The target is a restriction endonuclease from Candidatus Kentron sp. TC.

Target sequence: MLLYERYLGRPFAAHRDSVSDIVGGVLESAIERILYENGIGYRKMGRAERIPGLDQAPDFVIPDEFNPRVVIEAKVTEDDGRARDKVTRVQHLAALAMEGRSSGQSKFQVVAVIAVRGFKVRREDMKKLLIATRGKVFTLRNLEWLVVNTRVGGFRTR

Starting minibinder sequence: MATIEDVSDNKVSLTMKVTEDLDKLTSALYDYIEKKFGKDNFILDSIENNGDGIIRITLRKAQ

In silico complex, binder last:
């Protein structure tokens, strides 16, 4: 009968991420690097996580999910259905940020980060994204400006 | 003041304040570059914003 054979010595096997998860996470990894390098407090939300008052958790929340002051939606793909879903999600977050506000002061800032290679120049999607974020749209080419050109820079923890 | 300008032979930029009519001005940018390079023959090159309410959108000819 095996009781505790090798319990203390049993290695916990590390599981590698799938290739699709690694490829799909390139943009999100770049965002994390910028936030980490700048000492910004944040939460990267999981796919199934929710925040009270938000329908589905954004990809990133600054400084944390209990006091969201900046939310970041990442990845707009060439897939027309996925691209529209992300733009619609950004518009919904912008509406939630303005709920109960009359002066244009939002509860939190909405930021979008897109993959230039995957973002076709459909004018309607570009217009919706820019209006909803009030121009706070970033690409991999200018991601280093995310901290200084948004409220994110106000949430340094170190 | 909003401006649309040829940045290079293959790039067109719109510079504008976010308080201006984003819908009208981005449509004008797209109309301009479509006439210049043809429909579907351009991609997003960059979006710059500086936190002062000014944005610059650059589209470039597709290769």
């Amino acid at each position: 009968m095996l009781l505790y054979e090798r319990y203390l010595g049993r290695p916990f096997a590390a599981h590698r991420d799938s290739v699709s998860d690694i490829v799909g996470g390139v943009l999100e990894s770049a965002i994390e690097r910028i936030l980490y390098e700048n000492g910004i407090g944040y939460r990267k939300m999981g796919r199934a996580e929710r925040i009270p008052g938000l329908d589905q958790a954004p990809d990133f929340v600054i400084p944390d999910e209990f006091n969201p002051r900046v939310v970041i939606e990442a990845k707009v793909t060439e897939d027309d259905g996925r691209a529209r879903d992300k733009v619609t999600r950004v518009q919904h977050l912008a509406a939630l940020a303005m709920e109960g506000r009359s002066s244009g002061q939002s509860k939190f800032q909405v930021v979008a980060v897109i993959a230039v290679r995957g973002f076709k120049v459909r004018r309607e999607d570009m217009k919706k994204l820019l209006i909803a974020t009030r121009g706070k749209v970033f690409t991999l080419r200018n991601l280093e400006w995310l901290v200084v050109n948004t409220r994110v820079g106000g949430f340094r923890t170190r | 003041m909003a401006t649309i300008e040829d940045v290079s032979d293959n790039k067109v930029s719109l510079t504008m304040k976010v308080t201006e009519d984003l819908d009208k001005l981005t449509s004008a940018l797209y109309d301009y570059i479509e006439k210049k390079f043809g429909k579907d023959n351009f991609i997003l090159d960059s979006i710059e914003n500086n936190g002062d309410g000014i944005i610059r959108i650059t589209l470039r000819k597709a290769q």

All structures and binding outcomes here are predictions from a model, and none has been measured in the laboratory.

## E48D + I55H

The first variant makes two replacements in the starting binder, which serves as the template, the best design so far. Binder E48, on strand 3, only grazes target N142, while I55, on strand 4, rests against target G135.

Predicted binding is greatly reduced, and the template stays. The model cannot place this variant reliably. A polar histidine may be a poor substitute for isoleucine against the target backbone, but the shorter acid at position 48 could also contribute.

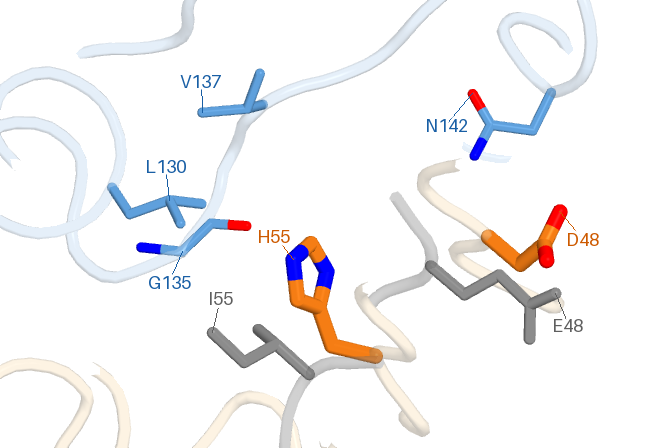
Binder replacements E48D + I55H near target L130, G135, V137 and N142, with old side chains gray, new ones orange and target residues blue. Each close-up shows one of several predicted models, with close polar atoms joined by dashes; a bond that most other predictions lack is treated as absent in the text.

## S27Q + I47L

Binder S27, on helix 1, hydrogen-bonds to target K127 and has a backbone hydrogen bond with R123. On strand 3, I47 lies against target M126 and V137 and has a backbone hydrogen bond with N142.

The variant is less likely to bind, by the model, and is set aside. No dependable pose emerges. Glutamine is longer than serine, and leucine branches farther from the backbone than isoleucine, so either might disturb the fit.

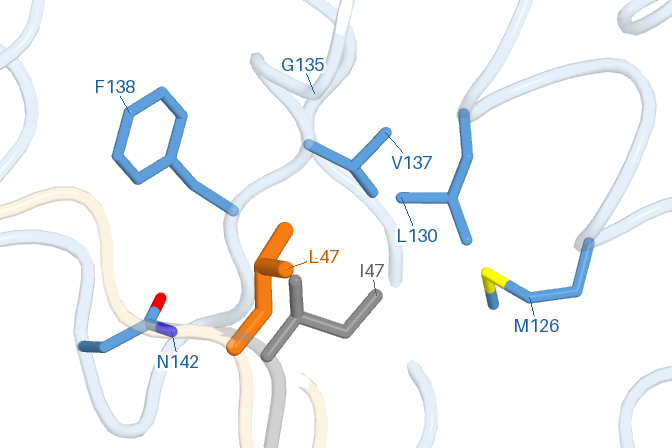
Binder I47L among target M126, L130, G135, V137, F138 and N142.

## T26V

Binder T26 sits on helix 1, in contact with target K127. Valine has nearly the same shape, with a methyl group in place of the hydroxyl.

This replacement is predicted to stabilize the complex greatly, and the variant becomes the template. V26 touches target M126 as well as K127. Elsewhere, binder V18 now meets target R134, and binder I55 meets L130. The likely explanation is that methionine and the hydrocarbon stem of lysine form a nonpolar surface, which suits a methyl better than a hydroxyl that must shed water.

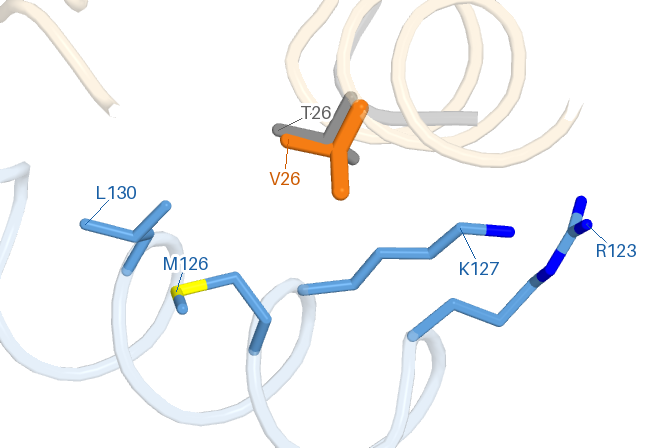
Binder T26V beside target R123, M126, K127 and L130.

## K11P + D23N

Binder K11, on strand 2, has no lasting contact with the target. D23, on helix 1, leans on target K127 and forms a salt bridge with it.

Predicted binding falls sharply, so neither replacement is kept. The model finds no convincing arrangement of the complex. Asparagine lacks the charge needed for the salt bridge, and proline removes a backbone hydrogen-bond donor from a strand. Either could be responsible.

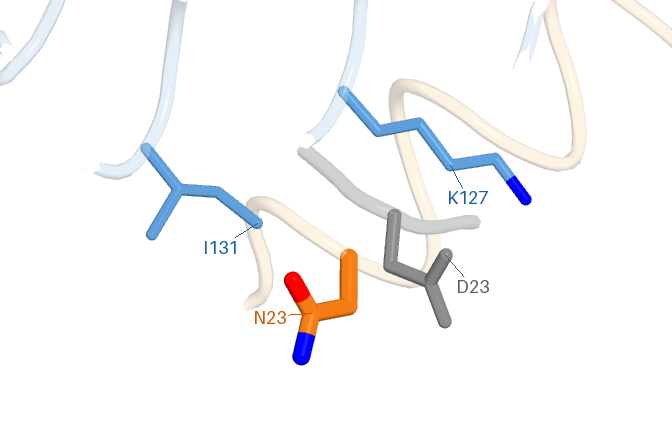
Binder D23N near target K127 and I131, with the variant laid onto the template's pose.

## Y30F

Binder Y30, on helix 1, lies against target R122, R123 and M126 and hydrogen-bonds to the backbone of V121. Phenylalanine is the same ring without the hydroxyl.

The model rates this variant less likely to bind, and Y30 stays. F30 touches target R123, M126 and K127, but the V121 hydrogen bond and the R122 contact are gone. Binder D23 gains contact with target I131, while binder V26 and I47 lose M126 and binder V18 loses R134. The hydroxyl probably anchors the ring in a position that also helps its neighbors fit.

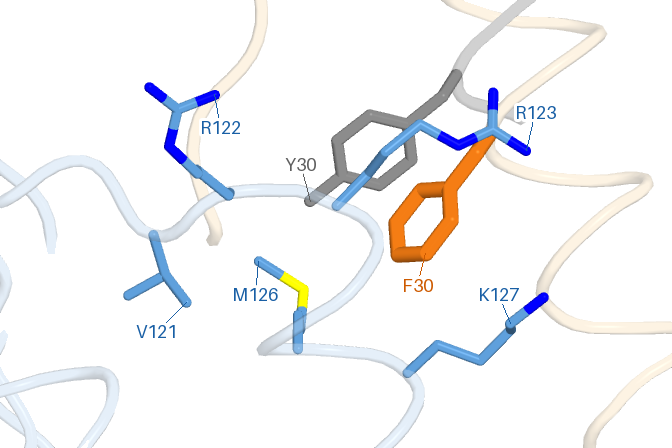
Binder Y30F with target V121, R122, R123, M126 and K127.

## L59M

Binder L59 belongs to strand 4 and makes no steady contact with the target. Methionine is similarly hydrophobic but unbranched and more flexible.

The replacement is predicted to destabilize the complex severely, and the template is retained. The variant's placement on the target is uncertain, and the interface contacts do not explain the result.

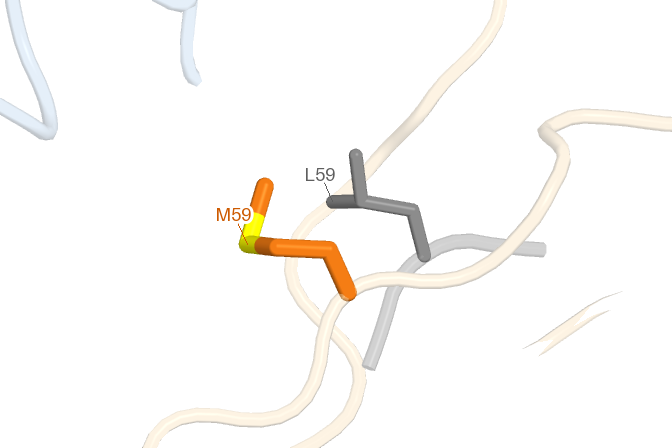
Binder L59M, with no target residue close enough to draw.

## I33L

Binder I33, on helix 1, also has no persistent target contact. Leucine is its isomer, differing only in where the side chain branches.

Predicted binding is reduced, and the replacement is dropped. L33 makes no steady contact either, but binder V18 parts from target R134 and binder I55 from L130. The effect seems indirect, perhaps a small change in how the helix sits against the binder's own strands.

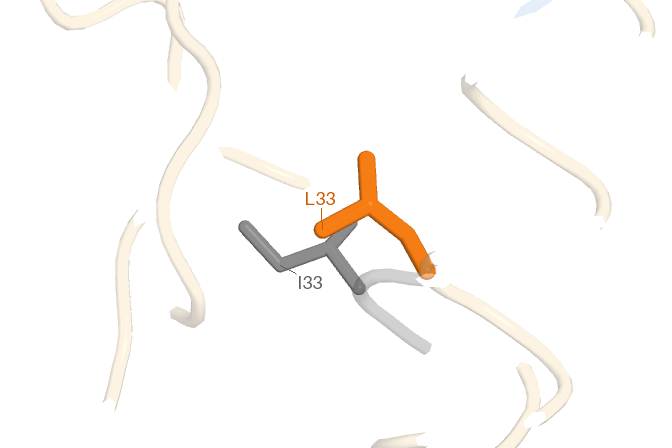
Binder I33L, with no target residue within drawing range.

## L44V

On strand 3, binder L44 nestles against target V121 and M126, and its backbone hydrogen-bonds to the backbone of F119.

With valine here, the binder is much less likely to bind, by the model, so L44 remains. No trustworthy pose is available to inspect. Valine is a carbon shorter and branches close to the backbone, so it may fail to reach the hydrophobic surface that leucine covers.

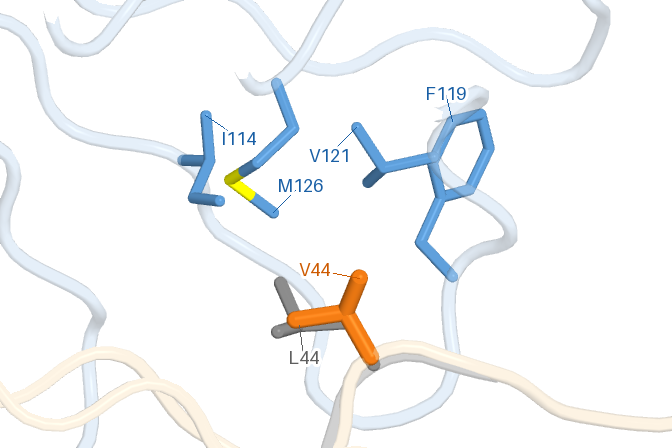
Binder L44V near target I114, F119, V121 and M126, with the variant superimposed on the template's pose.

## S27D + L59M

In the template, binder S27 hydrogen-bonds to target K127, and L59 has no regular target contact. This variant puts an acid on helix 1 and revisits methionine on strand 4.

Predicted binding is improved, and both replacements enter the template. D27 forms salt bridges with target R123 and K127, though it also lies near the like-charged E124. M59 still makes no steady contact. Binder K11 comes near target R141, another pairing of like charges, and binder I55 and I57 lose L130.

Because L59M alone fared badly, the new salt bridges are the likelier source of the gain. S27D is not tested alone, however, so the methionine may behave differently in its company.

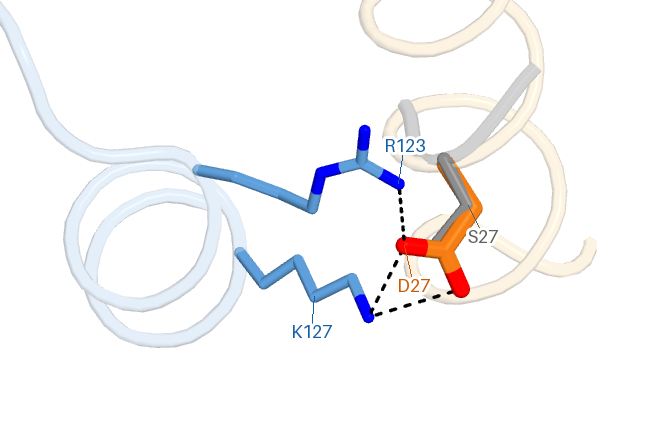
Binder S27D alongside target R123 and K127.

## E48G

Binder E48, on strand 3, makes only a glancing contact with target N142. Glycine removes the side chain altogether.

The change is predicted to destabilize the complex and is not carried forward. G48 still brushes N142. Farther away, binder L22 gains contact with target K127, while binder D23 loses its salt bridge to that lysine. Glycine may loosen the strand and so alter how the whole binder sits.

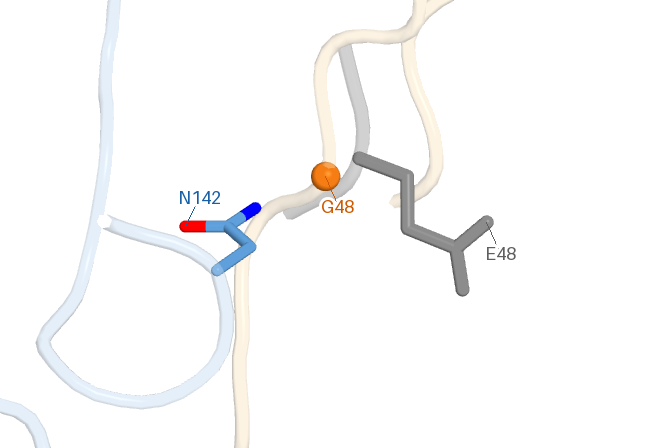
Binder E48G next to target N142.

## F42Q + D45Y

Both replacements fall on strand 3. Binder F42 just reaches target K120, and D45 forms a salt bridge with target R141.

The model predicts a large drop in binding, leaving the template as it is. The binder shifts on the target: Y45 lies against M126, and Q42 skims F119 and K120. Binder L22 trades target L130 for R134, which also pairs with binder D23 and loses binder V18. Binder Y30 now hydrogen-bonds to the backbone of target K127. Losing the R141 salt bridge could release the original pose, but so could removing a phenylalanine that may support the binder's fold.

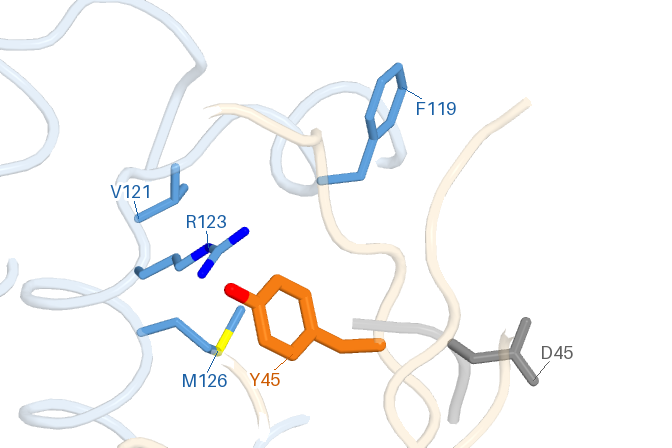
Binder D45Y with target F119, V121, R123 and M126, with the old binder laid onto the new pose.

## R56L

Binder R56, on strand 4, has no consistent contact with the target. Leucine exchanges its positive charge for a hydrophobic group.

Predicted binding is essentially unchanged, and the template keeps R56. L56 does not engage the target either, although binder K11 is no longer close to target R141. This side chain appears to matter little to the interface.

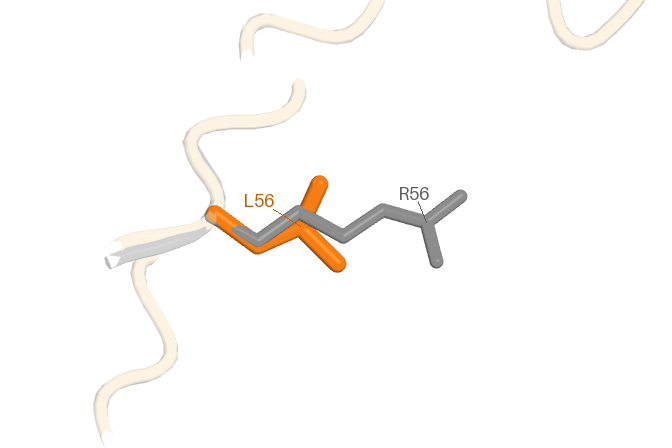
Binder R56L, with no target residue near enough to show.

## G51K

Binder G51 lies in the loop between strands 3 and 4, where it has a backbone hydrogen bond with target N149.

The variant is more likely to bind, by the model, and takes over as the template. K51 rests against N149 in place of that hydrogen bond. Nearby, binder N49 gains a hydrogen bond to the backbone of target V137, binder N50 gains a backbone hydrogen bond with K136, and binder I55 regains L130. Lysine forms no salt bridge here, so the benefit may come from added contact surface and a less flexible loop that seats its neighbors better.

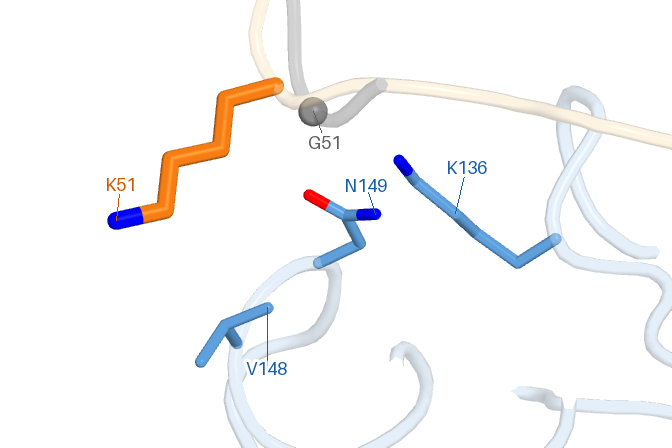
Binder G51K near target K136, V148 and N149.

## Y30K

Binder Y30 still hydrogen-bonds to the backbone of target V121 and covers R122, R123 and M126. Lysine replaces its flat ring with a flexible, charged chain.

Predicted binding is far lower, and the tyrosine is retained. The model settles on no credible pose. Lysine probably gives up both the ring's packing and the hydroxyl's anchor, while bringing positive charge close to two target arginines. That would explain why it fares worse than phenylalanine did.

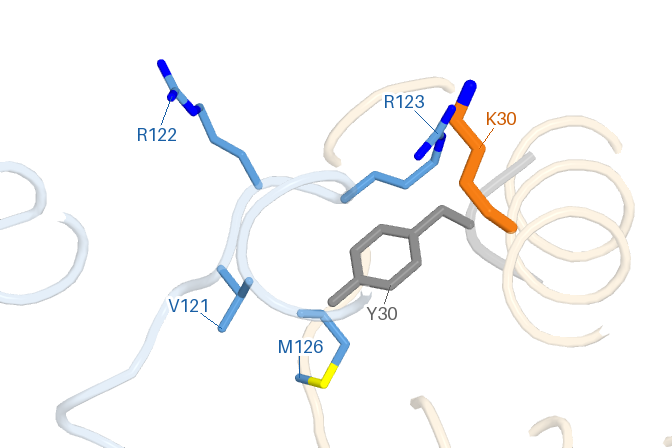
Binder Y30K beside target V121, R122, R123 and M126.

## I47H + N50T

On strand 3, binder I47 contacts target M126 and V137 and has a backbone hydrogen bond with N142. Binder N50 has a backbone hydrogen bond with target K136.

Together these replacements are predicted to destabilize the complex strongly, and both are discarded. H47 keeps V137 and N142 but loses M126. T50 loses the K136 bond and only grazes target N149. Binder V18 and L22 lose target R134 and L130, respectively, although binder D23 gains I131 and binder I57 gains L130. A polar ring may suit this hydrophobic patch poorly, but its effect cannot be separated from that of the threonine.

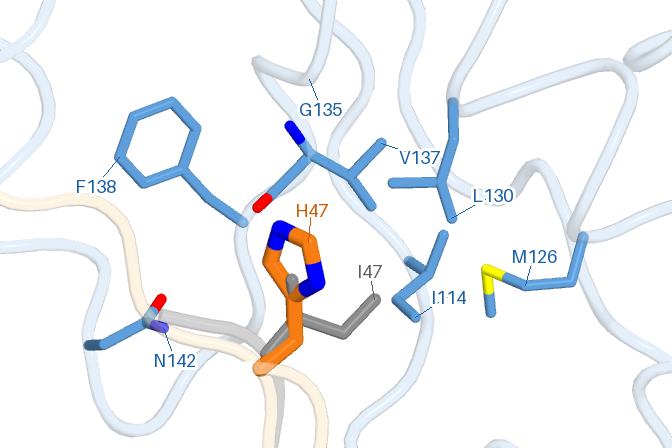
Binder I47H among target I114, M126, L130, G135, V137, F138 and N142.

## L44R

In the current template, binder L44 sits against the hydrophobic target residues V116, V121 and M126. Arginine is longer and positively charged.

The model makes this variant less likely to bind, so leucine stays. R44 forms a salt bridge with target E78, hydrogen-bonds to the backbones of A115 and V116, and touches I114 and M126. Its backbone also pairs with that of F119. However, it no longer lies against V121, and binder I55 loses target L130. The new polar bonds probably do not repay the cost of placing a charge in a largely nonpolar site.

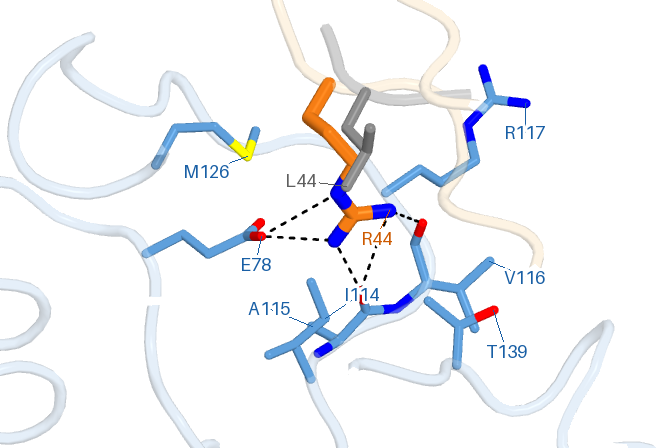
Binder L44R with target E78, I114, A115, V116, R117, M126 and T139.

## What the target wants from a binder

The best design overall is the last template, carrying T26V + S27D + G51K + L59M. It is predicted to bind far better than the starting design, with a confidently modelled interface.

Final binder sequence: MATIEDVSDNKVSLTMKVTEDLDKLVDALYDYIEKKFGKDNFILDSIENNKDGIIRITMRKAQ

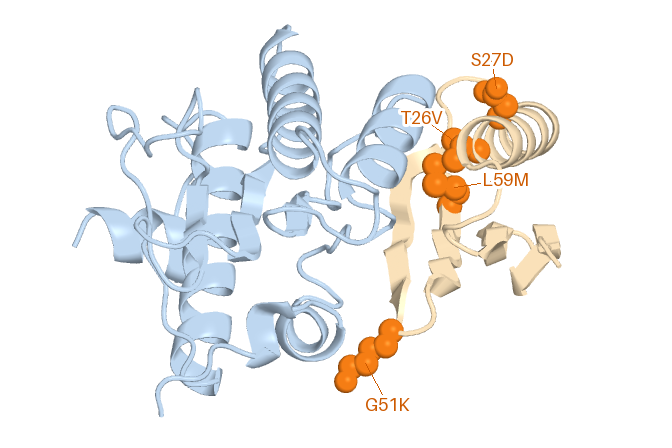
The final complex, with the target pale blue, the binder pale orange and side chains that differ from the start as orange spheres.

The predictions favor a hydrophobic center around target M126 and L130, covered by binder L22, V26, L44, I47, I55 and I57. Valine is preferred to threonine at position 26, and leucine to either valine or arginine at 44. Position 30 favors tyrosine, whose ring covers the surface while its hydroxyl reaches the backbone of target V121.

Around this center, the predictions favor acids facing the target's basic residues. Binder D23 and D27 pair with target K127, binder D27, D31 and E34 with R123, and binder D45 with R141. At the end of strand 3, binder N49 and N50 supply hydrogen bonds to the target's G135 to V137 stretch, and position 51 favors lysine over glycine against target N149.

The model argues against polar or charged groups in the hydrophobic center and against glycine at binder position 48. Removing the acids at 23 or 45, or replacing I47 or I55, also looks risky, although those changes were tested only alongside others. Even conservative replacements away from the interface, as at binder positions 33 and 59, can reduce predicted binding and are best judged in the sequence that will carry them.